This walk-through concerns a DUF1795 domain-containing protein from *Natronosporangium hydrolyticum*, and a small binder designed against it.

Target sequence: MTAGRGVTQYEHPSAAFMLSLPEQWERIEDIEGVALVAVEPPRGPWFRANVVVTIGQIEPGAPVTDWQDETLELLRQTLQEFVLIDVADGELAGAPARRTLAHHTIEDEEAVNAVVIEQWAVVAGGLGFTLTASVAALEYADYADLFYRVAAGFRPDPEFVP

Starting binder sequence: MPTKKEKKRKKRKKKAKKEFKKRMKKLKKQIKKLEKSDDPESKRQIRRIERQMQILVQFFLARMFFYN

This is the structural model for those sequences.
């Protein structure tokens, strides 16, 4: 049984954004450079699904495609065996957004451990947001609806000024 | 007495932590050099490096705490 049915609205202490999160997930807000880590409760030895929000400043008027393209380049440089699976344009709460689905691995000397990431890049108010959901690749189908609901509840505050 | 699995996990995490610290130190040094300039290109590069650092932190956490 997943925690996907029990999502609740989360308001970030900075007031820069809101999103829907599973009620049982741990929220970590005190990591420098990262606005939020929301993580599934431990499940024994298994990879803990998580959603991470980061915020960066962008050039005024820069489109979400510029924000996401630079982010994708950095992901490819950073993650082991990074493979882009899908990209789709859209909106979250009326703000321009781009969804990316990708695969990477975490090194383990005995096995290749595959992780799927589903990322939404959003631009609003001179800020670039990334919402990155990560889960073991074998479990993505079980979490895809939850990740969609988390992203669908994302709302940048249009009046937030950094 | 740690098992073979526990020793392997500890070694993997130590290697990941060492690599993370090395990469973060390099990026912070690059920012310090760029902060000496106030031109728009230097500011763009600082923002790019800060984003790279955010990505490093995010996935370091996954390696250390979210993946067993």
């Amino acid at each position: 049984m997943t925690a996907g049915r029990g999502v609740t609205q989360y308001e970030h202490p900075s007031a820069a954004f809101m999103l829907s999160l599973p009620e049982q997930w741990e929220r970590i807000e005190d990591i420098e450079g990262v606005a939020l880590v929301a993580v599934e409760p431990p499940r024994g030895p298994w990879f803990r699904a998580n959603v991470v929000v980061t915020i960066g400043q962008i050039e005024p008027g820069a489109p979400v495609t510029d924000w996401q393209d630079e982010t994708l380049e950095l992901l490819r440089q950073t993650l082991q065996e990074f493979v882009l699976i899908d990209v789709a344009d859209g909106e979250l709460a009326g703000a321009p957004a781009r969804r990316t689905l990708a695969h990477h691995t975490i090194e383990d000397e005995e096995a290749v451990n595959a992780v799927v990431i589903e990322q939404w890049a959003v631009v609003a108010g001179g800020l670039g947001f990334t919402l990155t959901a990560s889960v073991a690749a074998l479990e993505y189908a079980d979490y895809a609806d939850l990740f969609y609901r988390v992203a669908a509840g994302f709302r940048p505050d249009p009046e937030f000024v950094p | 007495m740690p098992t073979k699995k526990e020793k392997k996990r500890k070694k993997r995490k130590k290697k990941a932590k060492k690599e993370f610290k090395k990469r973060m130190k390099k990026l912070k040094k690059q920012i310090k050099k760029l902060e000496k300039s106030d031109d728009p290109e230097s500011k763009r590069q600082i923002r790019r490096i800060e984003r790279q650092m955010q990505i490093l932190v995010q996935f370091f956490l996954a390696r250390m705490f979210f993946y067993n």

Both the structures and the changes in binding described here are a computational model's predictions; none of them was observed in an experiment.

## Round 1: positions 47, 61 and 62

The parent, meaning the best design so far, was the starting binder. Scoring Arg47→Asp/Leu61→Thr/Ala62→Glu suggested essentially unchanged binding to the target. All three positions lie in the binder's second helix. Arg47 had formed a salt bridge with target Glu59, whereas Asp47 only grazed Gln57. Leu61 had packed on target Ile31, and Thr61 scarcely reached it. Glu62 kept Ala62's packing on target Phe47 and added hydrogen bonds to Asn50 and Ser134. Those new bonds may have offset the lost salt bridge. The parent stayed in place.

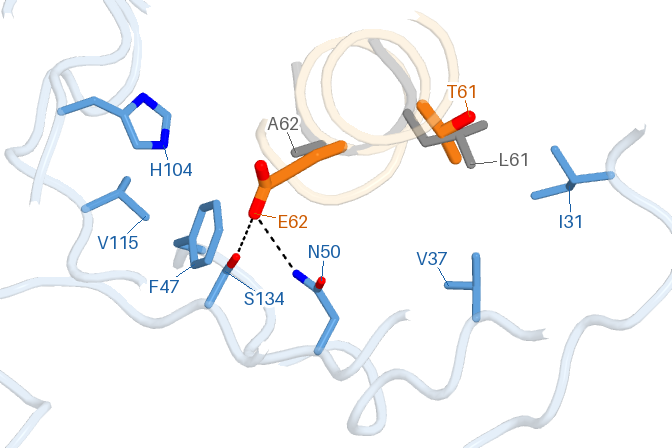
Close-up of Ala62→Glu and Leu61→Thr, with the old side chains gray, the new ones orange and target residues, including Phe47, Asn50 and Ser134, blue. Dashes in these pictures mark polar contacts in a single prediction; the description keeps to bonds found in a majority of the models.

## Round 2: positions 51, 59 and 68

The Arg51→Tyr/Phe59→Tyr/Asn68→Leu variant was scored against the parent, and its predicted binding was judged much worse. In helix 2, Tyr51 kept Arg51's packing on target Trp67 and extended it to Glu70 and Leu74. Tyr59 held on to Leu79 but lost Phe59's packing on Leu75, His104 and Ile117. At the binder's C-terminal end, Leu68 still packed on target Pro45, as Asn68 had. The shrunken contact at position 59 may have contributed, though the substitutions were not tested separately. The parent was kept.

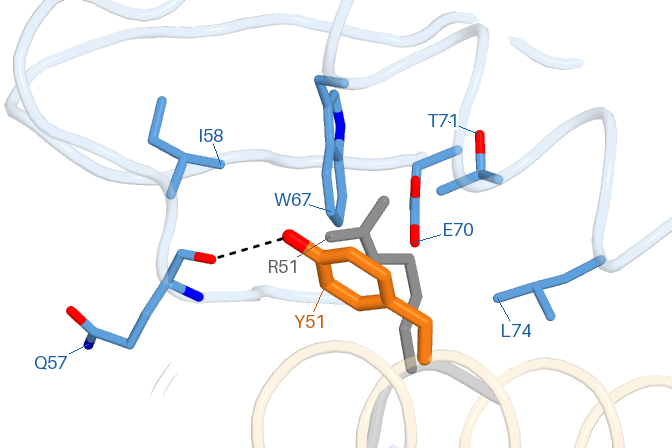
Close-up of Arg51→Tyr beside target residues Trp67, Glu70, Thr71 and Leu74.

## Round 3: positions 62 and 68

What Ala62→Ser/Asn68→Pro produced, where the target was concerned, was a prediction of unaltered binding. Ser62 packed on target Phe47 just as Ala62 had; both side chains are small. Pro68 kept Asn68's packing on target Pro45 and added Trp46. Elsewhere, binder Arg51 and Gln58 gained hydrogen bonds to target Thr130 and Thr132, while binder Phe66 lost its packing on target Arg48. These modest gains and losses may simply have balanced. The parent carried on unchanged.

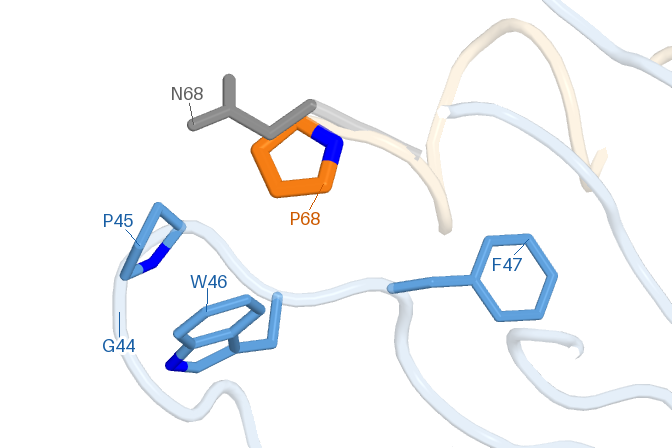
Close-up of Asn68→Pro near target residues Gly44, Pro45, Trp46 and Phe47.

## Round 4: positions 52 and 54

Scoring Gln52→Leu/Gln54→Arg suggested poorer binding to the target. On helix 2, Leu52 packed on target Leu74, which Gln52 had hardly met. The Gln54 side chain had hydrogen-bonded to the backbone of target Gly33 and Ile55; Arg54 kept only packing on Thr54. Losing those backbone bonds may have outweighed the extra greasy contact from Leu52. The parent was retained.

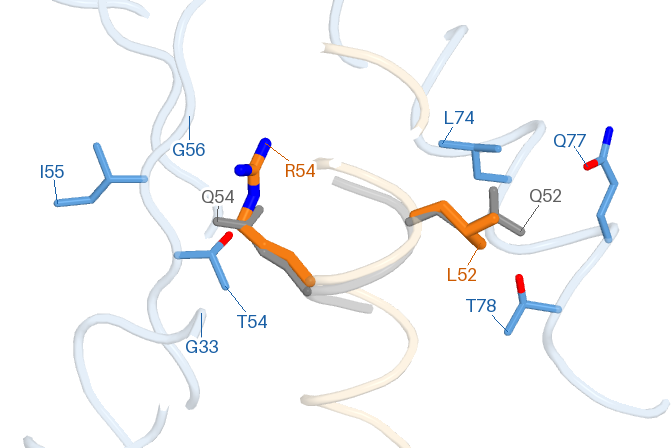
Close-up of Gln54→Arg and Gln52→Leu beside target residues Gly33, Thr54, Ile55 and Leu74.

## Round 5: positions 48, 55 and 58

The Arg48→Asn/Ile55→Phe/Gln58→Phe variant was scored against the parent, and its predicted binding was judged much worse. Arg48 had made a salt bridge with target Glu73 and packed on Leu74; Asn48 had no lasting contact with the target. Phe55 kept Ile55's packing on Leu74, Leu75 and Thr78 and added Leu79, and Phe58 still packed on Val52 and Thr132, like Gln58. The missing positive charge at position 48 is one plausible cause, but the trial cannot isolate it. The parent remained.

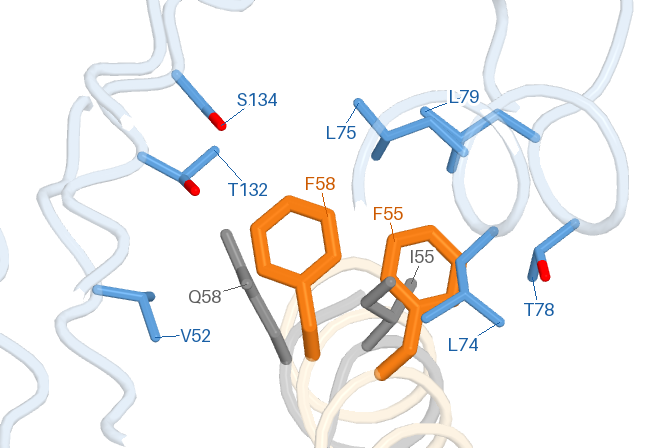
Close-up of Ile55→Phe and Gln58→Phe among target residues Val52, Leu74, Leu75, Thr78 and Leu79.

## Round 6: positions 51 and 58

What Arg51→Gln/Gln58→Phe produced, where the target was concerned, was a prediction of weaker binding. Gln51 kept Arg51's packing on target Trp67 and gained a hydrogen bond to Thr71. Phe58 gave up target Val52 for Leu75, Leu79 and Ile117, and the whole binder settled in a shifted pose. Binder Gln54 lost its hydrogen bond to the backbone of Gly33. The bulk of Phe58 may have forced the shift. The parent was kept.

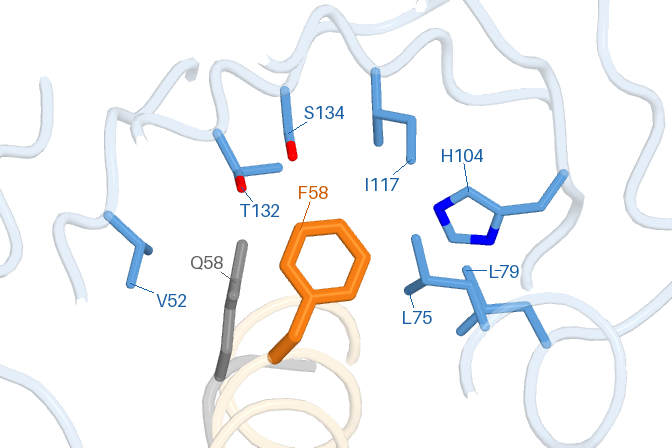
Close-up of Gln58→Phe beside target residues Val52, Leu75, Leu79, Ile117 and Thr132.

## Round 7: positions 51, 57 and 66

Scoring Arg51→Leu/Val57→Thr/Phe66→Trp suggested better binding to the target, and this variant became the new parent. Leu51 packed on target Glu70 and Leu74 as well as the Trp67 that Arg51 had touched. Thr57 stayed packed on Val34, as Val57 had been. Near the end of helix 2, Phe66 had packed on target Val37, Val39, Arg48 and Asn50; Trp66 instead lay against Phe47 and the stretch from Ile106 to Asn113. Trp's larger aromatic surface may have helped, though the three substitutions share the credit.

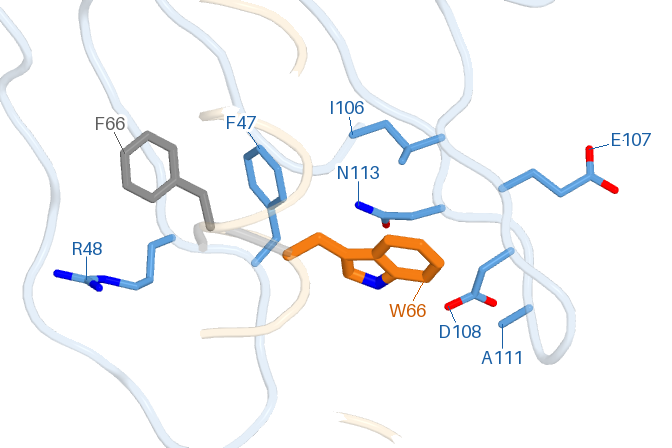
Close-up of Phe66→Trp beside target residues Phe47, Ile106, Glu107, Asp108, Ala111 and Asn113.

## Round 8: positions 59, 66 and 67

The Phe59→Asn/Trp66→Phe/Tyr67→Ile variant was scored against the parent, and its predicted binding was judged about equivalent. Asn59 kept packing on target Leu79 but lost His104. Phe66 returned to Val37, Val39, Arg48 and Asn50, leaving the Ile106 to Asn113 surface. Tyr67 had hydrogen-bonded to target Asp108; Ile67 packed on Phe47, Ile106 and Asn113 instead. Ile67 may have covered part of what Trp66 left exposed. The parent stayed.

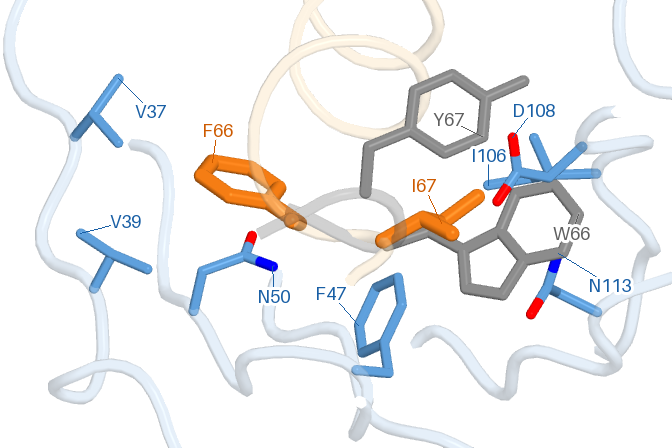
Close-up of Trp66→Phe and Tyr67→Ile near target residues Val37, Val39, Phe47, Ile106 and Asn113.

## Round 9: positions 59 and 65

What Phe59→Arg/Phe65→Tyr produced, where the target was concerned, was a prediction of much weaker binding. Arg59 kept target Leu79 but lost His104. In the parent, binder Phe65 packed on target Val37, Val39, Arg48 and Asn50; Tyr65 kept Val39 and Arg48, added Phe47, and lost the other two. The pose shifted, and binder Arg12 lost its salt bridge with Asp108. Tyr's added polar hydroxyl may have suited the valines poorly. The parent was kept.

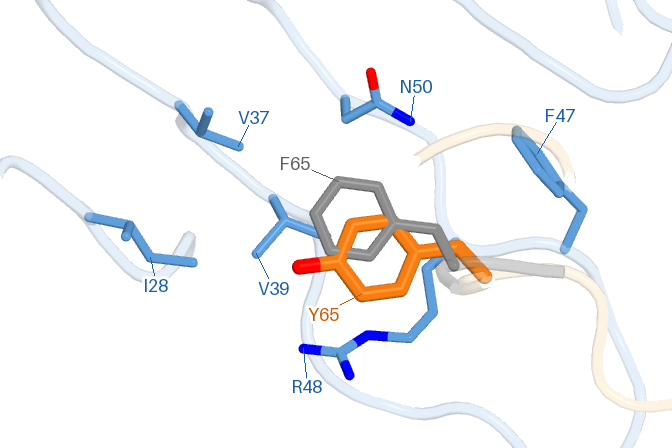
Close-up of Phe65→Tyr beside target residues Val37, Val39, Phe47, Arg48 and Asn50.

## Round 10: positions 51 and 59

Scoring Leu51→Gln/Phe59→Asn suggested better binding to the target, and the variant became the new parent. Gln51 kept Leu51's packing on target Trp67 and Leu74, lost Glu70, and gained a hydrogen bond to Thr71. Asn59 still packed on Leu79 but gave up Phe59's contact with His104. Binder Arg47 moved its salt bridge from target Glu70 to Glu59. Gln's ability to pair with Thr71 while still packing may have helped, but the two substitutions came together.

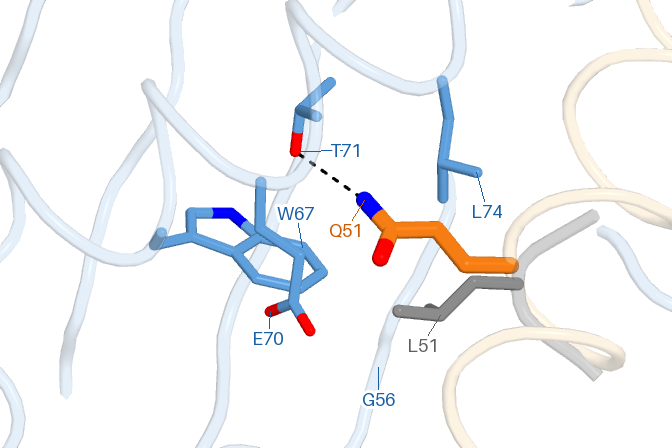
Close-up of Leu51→Gln beside target residues Trp67, Glu70, Thr71 and Leu74.

## Round 11: positions 19, 54 and 66

The Glu19→Gln/Gln54→Arg/Trp66→Phe variant was scored against the parent, and its predicted binding was judged worse. Position 19, in helix 1, had no steady contact with the target before or after. Arg54 again lost Gln54's hydrogen bonds to the backbone of target Gly33 and Ile55, keeping Thr54. Phe66 traded the Ile106 to Asn113 surface for Val37, Val39 and Asn50. The lost backbone bonds may have mattered here as well. The parent remained.

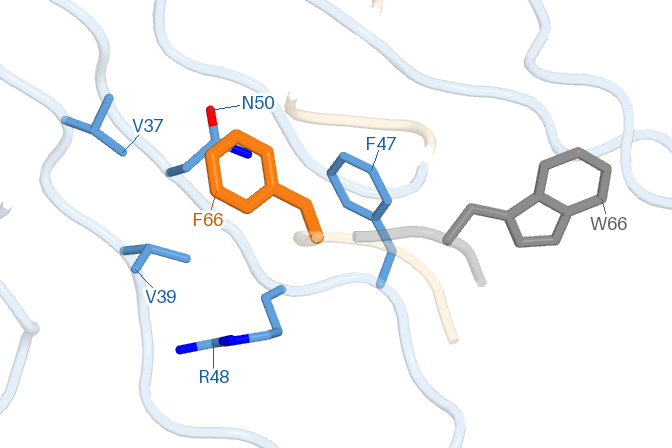
Close-up of Trp66→Phe, with the old binder laid onto the new pose, near target residues Val37, Val39, Phe47, Arg48 and Asn50.

## Round 12: positions 48, 51 and 57

What Arg48→Glu/Gln51→Asn/Thr57→Lys produced, where the target was concerned, was a prediction of much weaker binding. Arg48 had packed on target Leu74; Glu48 merely brushed Leu74 and Glu70. Asn51 kept Trp67 but exchanged Gln51's hydrogen bond to Thr71 for one to Glu70. Lys57 kept Val34 and added a hydrogen bond to the backbone of Glu32. Placing negative Glu48 near negative Glu70 probably caused repulsion. The parent was retained.

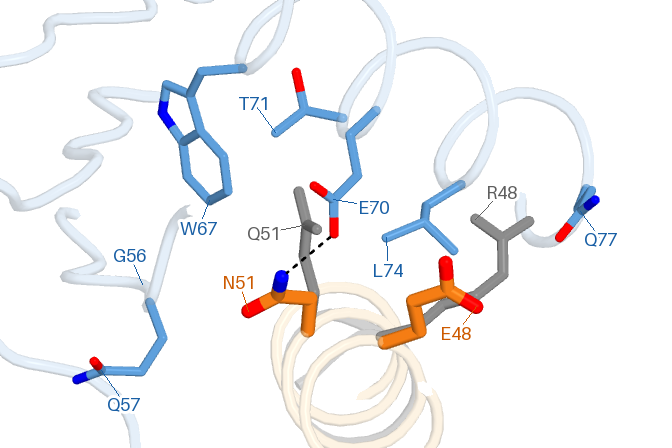
Close-up of Gln51→Asn and Arg48→Glu beside target residues Trp67, Glu70, Thr71 and Leu74.

## Round 13: positions 28, 63 and 65

Scoring Lys28→Glu/Arg63→Tyr/Phe65→Asn suggested much poorer binding to the target. In the parent, Lys28 in helix 1 made a salt bridge with target Glu32, the Arg63 side chain hydrogen-bonded to the backbone of Glu107, and Phe65 packed on Val37, Val39, Arg48 and Asn50. The model could not place the variant dependably, so its new contacts cannot be read. Swapping Lys28 for a residue with the same charge as Glu32 may have contributed. The parent stayed.

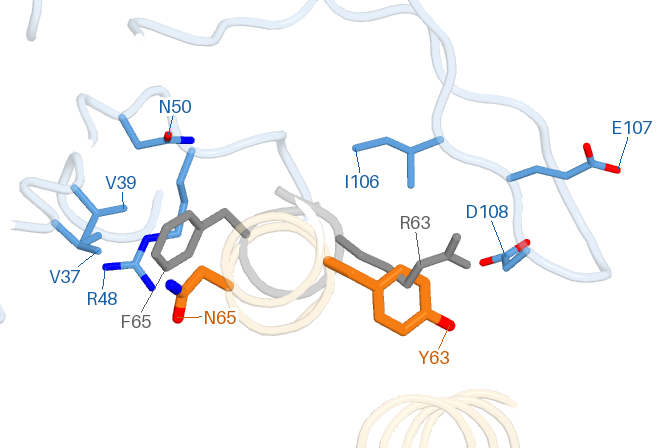
Close-up of Phe65→Asn and Arg63→Tyr near target residues Val37, Val39, Arg48, Asn50 and Glu107.

## Round 14: positions 58, 59 and 65

The Gln58→Leu/Asn59→Phe/Phe65→Trp variant was scored against the parent, and its predicted binding was judged much worse. Leu58 packed on target Thr132 but lost Gln58's hydrogen bond to it and its packing on Val52. Phe59 regained His104 alongside Leu79. Trp65 kept all of Phe65's packing and added Phe47, yet lost the backbone hydrogen bond with Arg48. Leu58's inability to hydrogen-bond through its side chain may be part of the answer. The parent was kept.

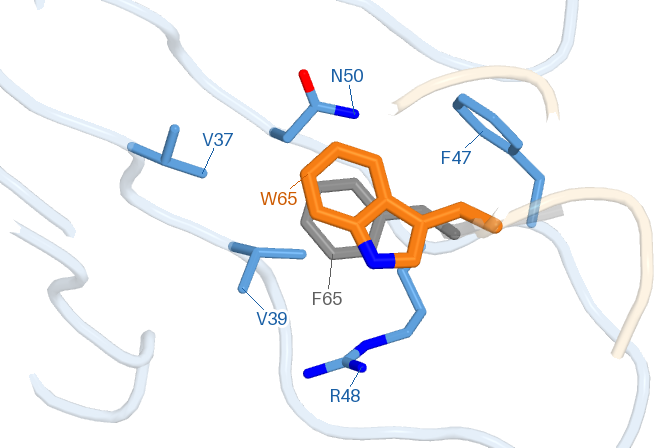
Close-up of Phe65→Trp among target residues Val37, Val39, Phe47, Arg48 and Asn50.

## Round 15: positions 63 and 66

What Arg63→Asn/Trp66→Phe produced, where the target was concerned, was a prediction of much weaker binding. Asn63 lost Arg63's hydrogen bond to the backbone of target Glu107 and only skimmed Ile106. Phe66 once more left the Ile106 to Asn113 surface for Val37, Val39 and Asn50. Both substitutions thus withdrew from the same region of the target, which may explain the size of the drop. The parent remained.

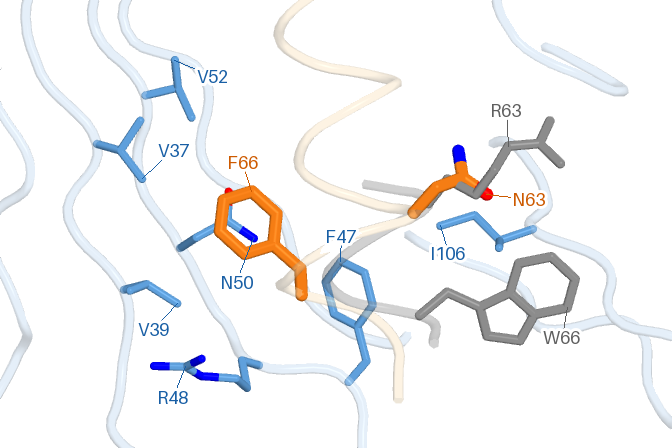
Close-up of Trp66→Phe and Arg63→Asn, with the old binder laid onto the new pose, near target residues Val37, Val39, Phe47, Asn50 and Ile106.

## Round 16: positions 63, 65 and 66

Scoring Arg63→Asn/Phe65→Val/Trp66→Phe suggested poorer binding to the target. This was the previous pair plus one more substitution. Val65 barely met target Arg48, having lost Phe65's packing on Val37, Val39 and Asn50, while Phe66 took up those residues and Val52. The predicted loss was smaller than in round 15, even with a contact-rich Phe removed. Perhaps the smaller Val65 left more room for Phe66. The parent was kept.

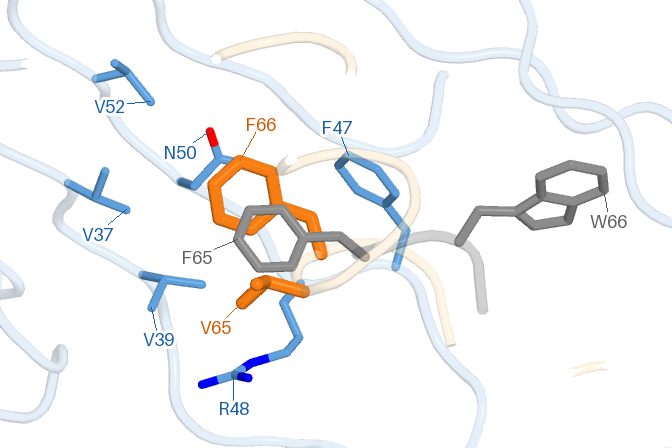
Close-up of Trp66→Phe and Phe65→Val, with the old binder laid onto the new pose, near target residues Val37, Val39, Phe47, Asn50 and Val52.

## Round 17: positions 66 and 68

The Trp66→Phe/Asn68→Pro variant was scored against the parent, and its predicted binding was judged worse. Phe66 made the same move towards Val37, Val39 and Asn50. In this parent, the Asn68 side chain hydrogen-bonded to the backbone of target Gly44 and Trp46; Pro68 packed on Pro45 and Trp46 instead. Pro's side chain cannot replace those hydrogen bonds. They were absent from the starting design, which may be why Pro68 cost nothing noticeable in round 3. The parent stayed.

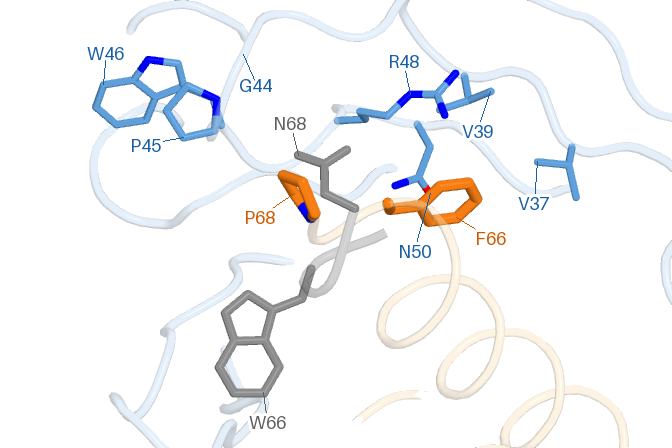
Close-up of Trp66→Phe and Asn68→Pro, with the old binder laid onto the new pose, near target residues Val37, Val39, Gly44, Pro45 and Trp46.

## Round 18: positions 12, 58 and 63

What Arg12→Trp/Gln58→Asn/Arg63→Gln produced, where the target was concerned, was a prediction of weaker binding. In helix 1, Arg12 had made a salt bridge with target Asp108; Trp12 packed on Glu107, Asp108 and Glu109. Asn58 kept Val52 but lost Gln58's hydrogen bond to Thr132. Gln63 packed on Ile106 without Arg63's bond to the backbone of Glu107. An uncharged Trp probably suits this acidic stretch less well than Arg. The parent was retained.

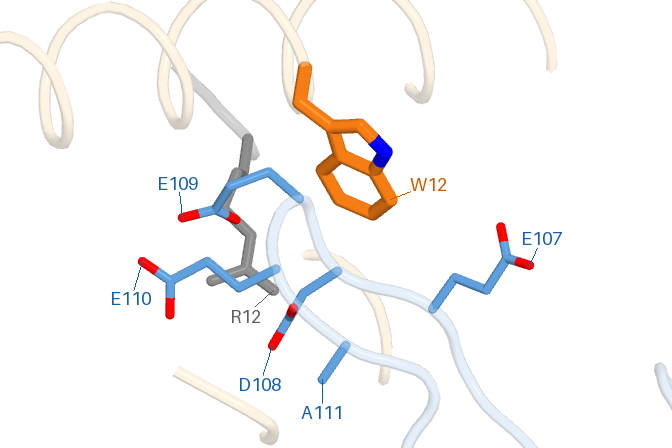
Close-up of Arg12→Trp beside target residues Glu107, Asp108, Glu109 and Glu110.

## Round 19: positions 55 and 68

Scoring Ile55→Ala/Asn68→Tyr suggested much poorer binding to the target. Ala55 still packed on target Leu74, Leu75 and Thr78 but lost Ile55's reach to Leu79. Tyr68 made only fleeting contact around Gly44 and Trp46, without Asn68's hydrogen bonds to their backbone. Ala's smaller side chain probably filled the leucine-rich site less well, though Tyr68 may share the blame. The parent was kept.

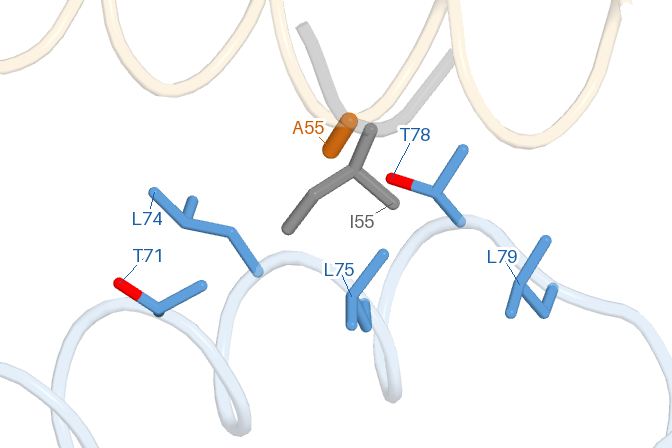
Close-up of Ile55→Ala beside target residues Leu74, Leu75, Thr78 and Leu79.

## The best design and what this target wants

The best design overall was the one from round 10. It differs from the starting binder by Arg51→Gln, Val57→Thr, Phe59→Asn and Phe66→Trp, and is predicted to bind better.

Final binder sequence: MPTKKEKKRKKRKKKAKKEFKKRMKKLKKQIKKLEKSDDPESKRQIRRIEQQMQILTQNFLARMFWYN

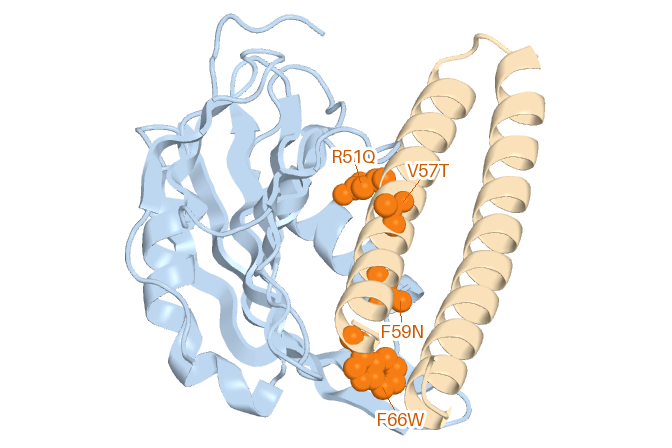
The whole final complex, with the target pale blue, the binder pale orange and the side chains that differ from the start shown as orange spheres.

The predictions favor a binder whose second helix carries most of the interface. Ile55 should stay a mid-sized hydrophobic residue against Leu74, Leu75 and Thr78: both Phe and Ala appeared in much weaker variants, always with other substitutions. Phe65 belongs beside Val37 and Val39, since every replacement tried there came with a loss. Trp66 is favored against Phe47 and the Ile106 to Asn113 surface; reverting to Phe usually accompanied a loss, but not when Ile67 and Asn59 came with it.

Polar side chains matter where they can hydrogen-bond. The predictions favor Gln54 for the backbone of Gly33 and Ile55, Gln58 for Thr132, and Gln51 for Thr71 while it packs on Trp67. Arg63 and Asn68 also appear useful for reaching target backbone, although neither was tested alone. Position 59 tolerates Asn, so it need not be aromatic.

The target's acidic residues call for positive charge: Lys8, Arg12 and Lys15 face the Asp108 to Glu110 stretch, and Lys28 faces Glu32. Arg48 is better left alone, as both Asn and Glu featured in large losses. Arg47 looks less critical, because Asp was tolerated there alongside Glu62.

What to avoid, then, is acidic residues facing acidic ones, bulky or greasy replacements for Gln58, and trading a hydrogen bond to the target's backbone for looser packing. Because most substitutions were tested in groups, these are leanings to be tested one at a time, not settled rules.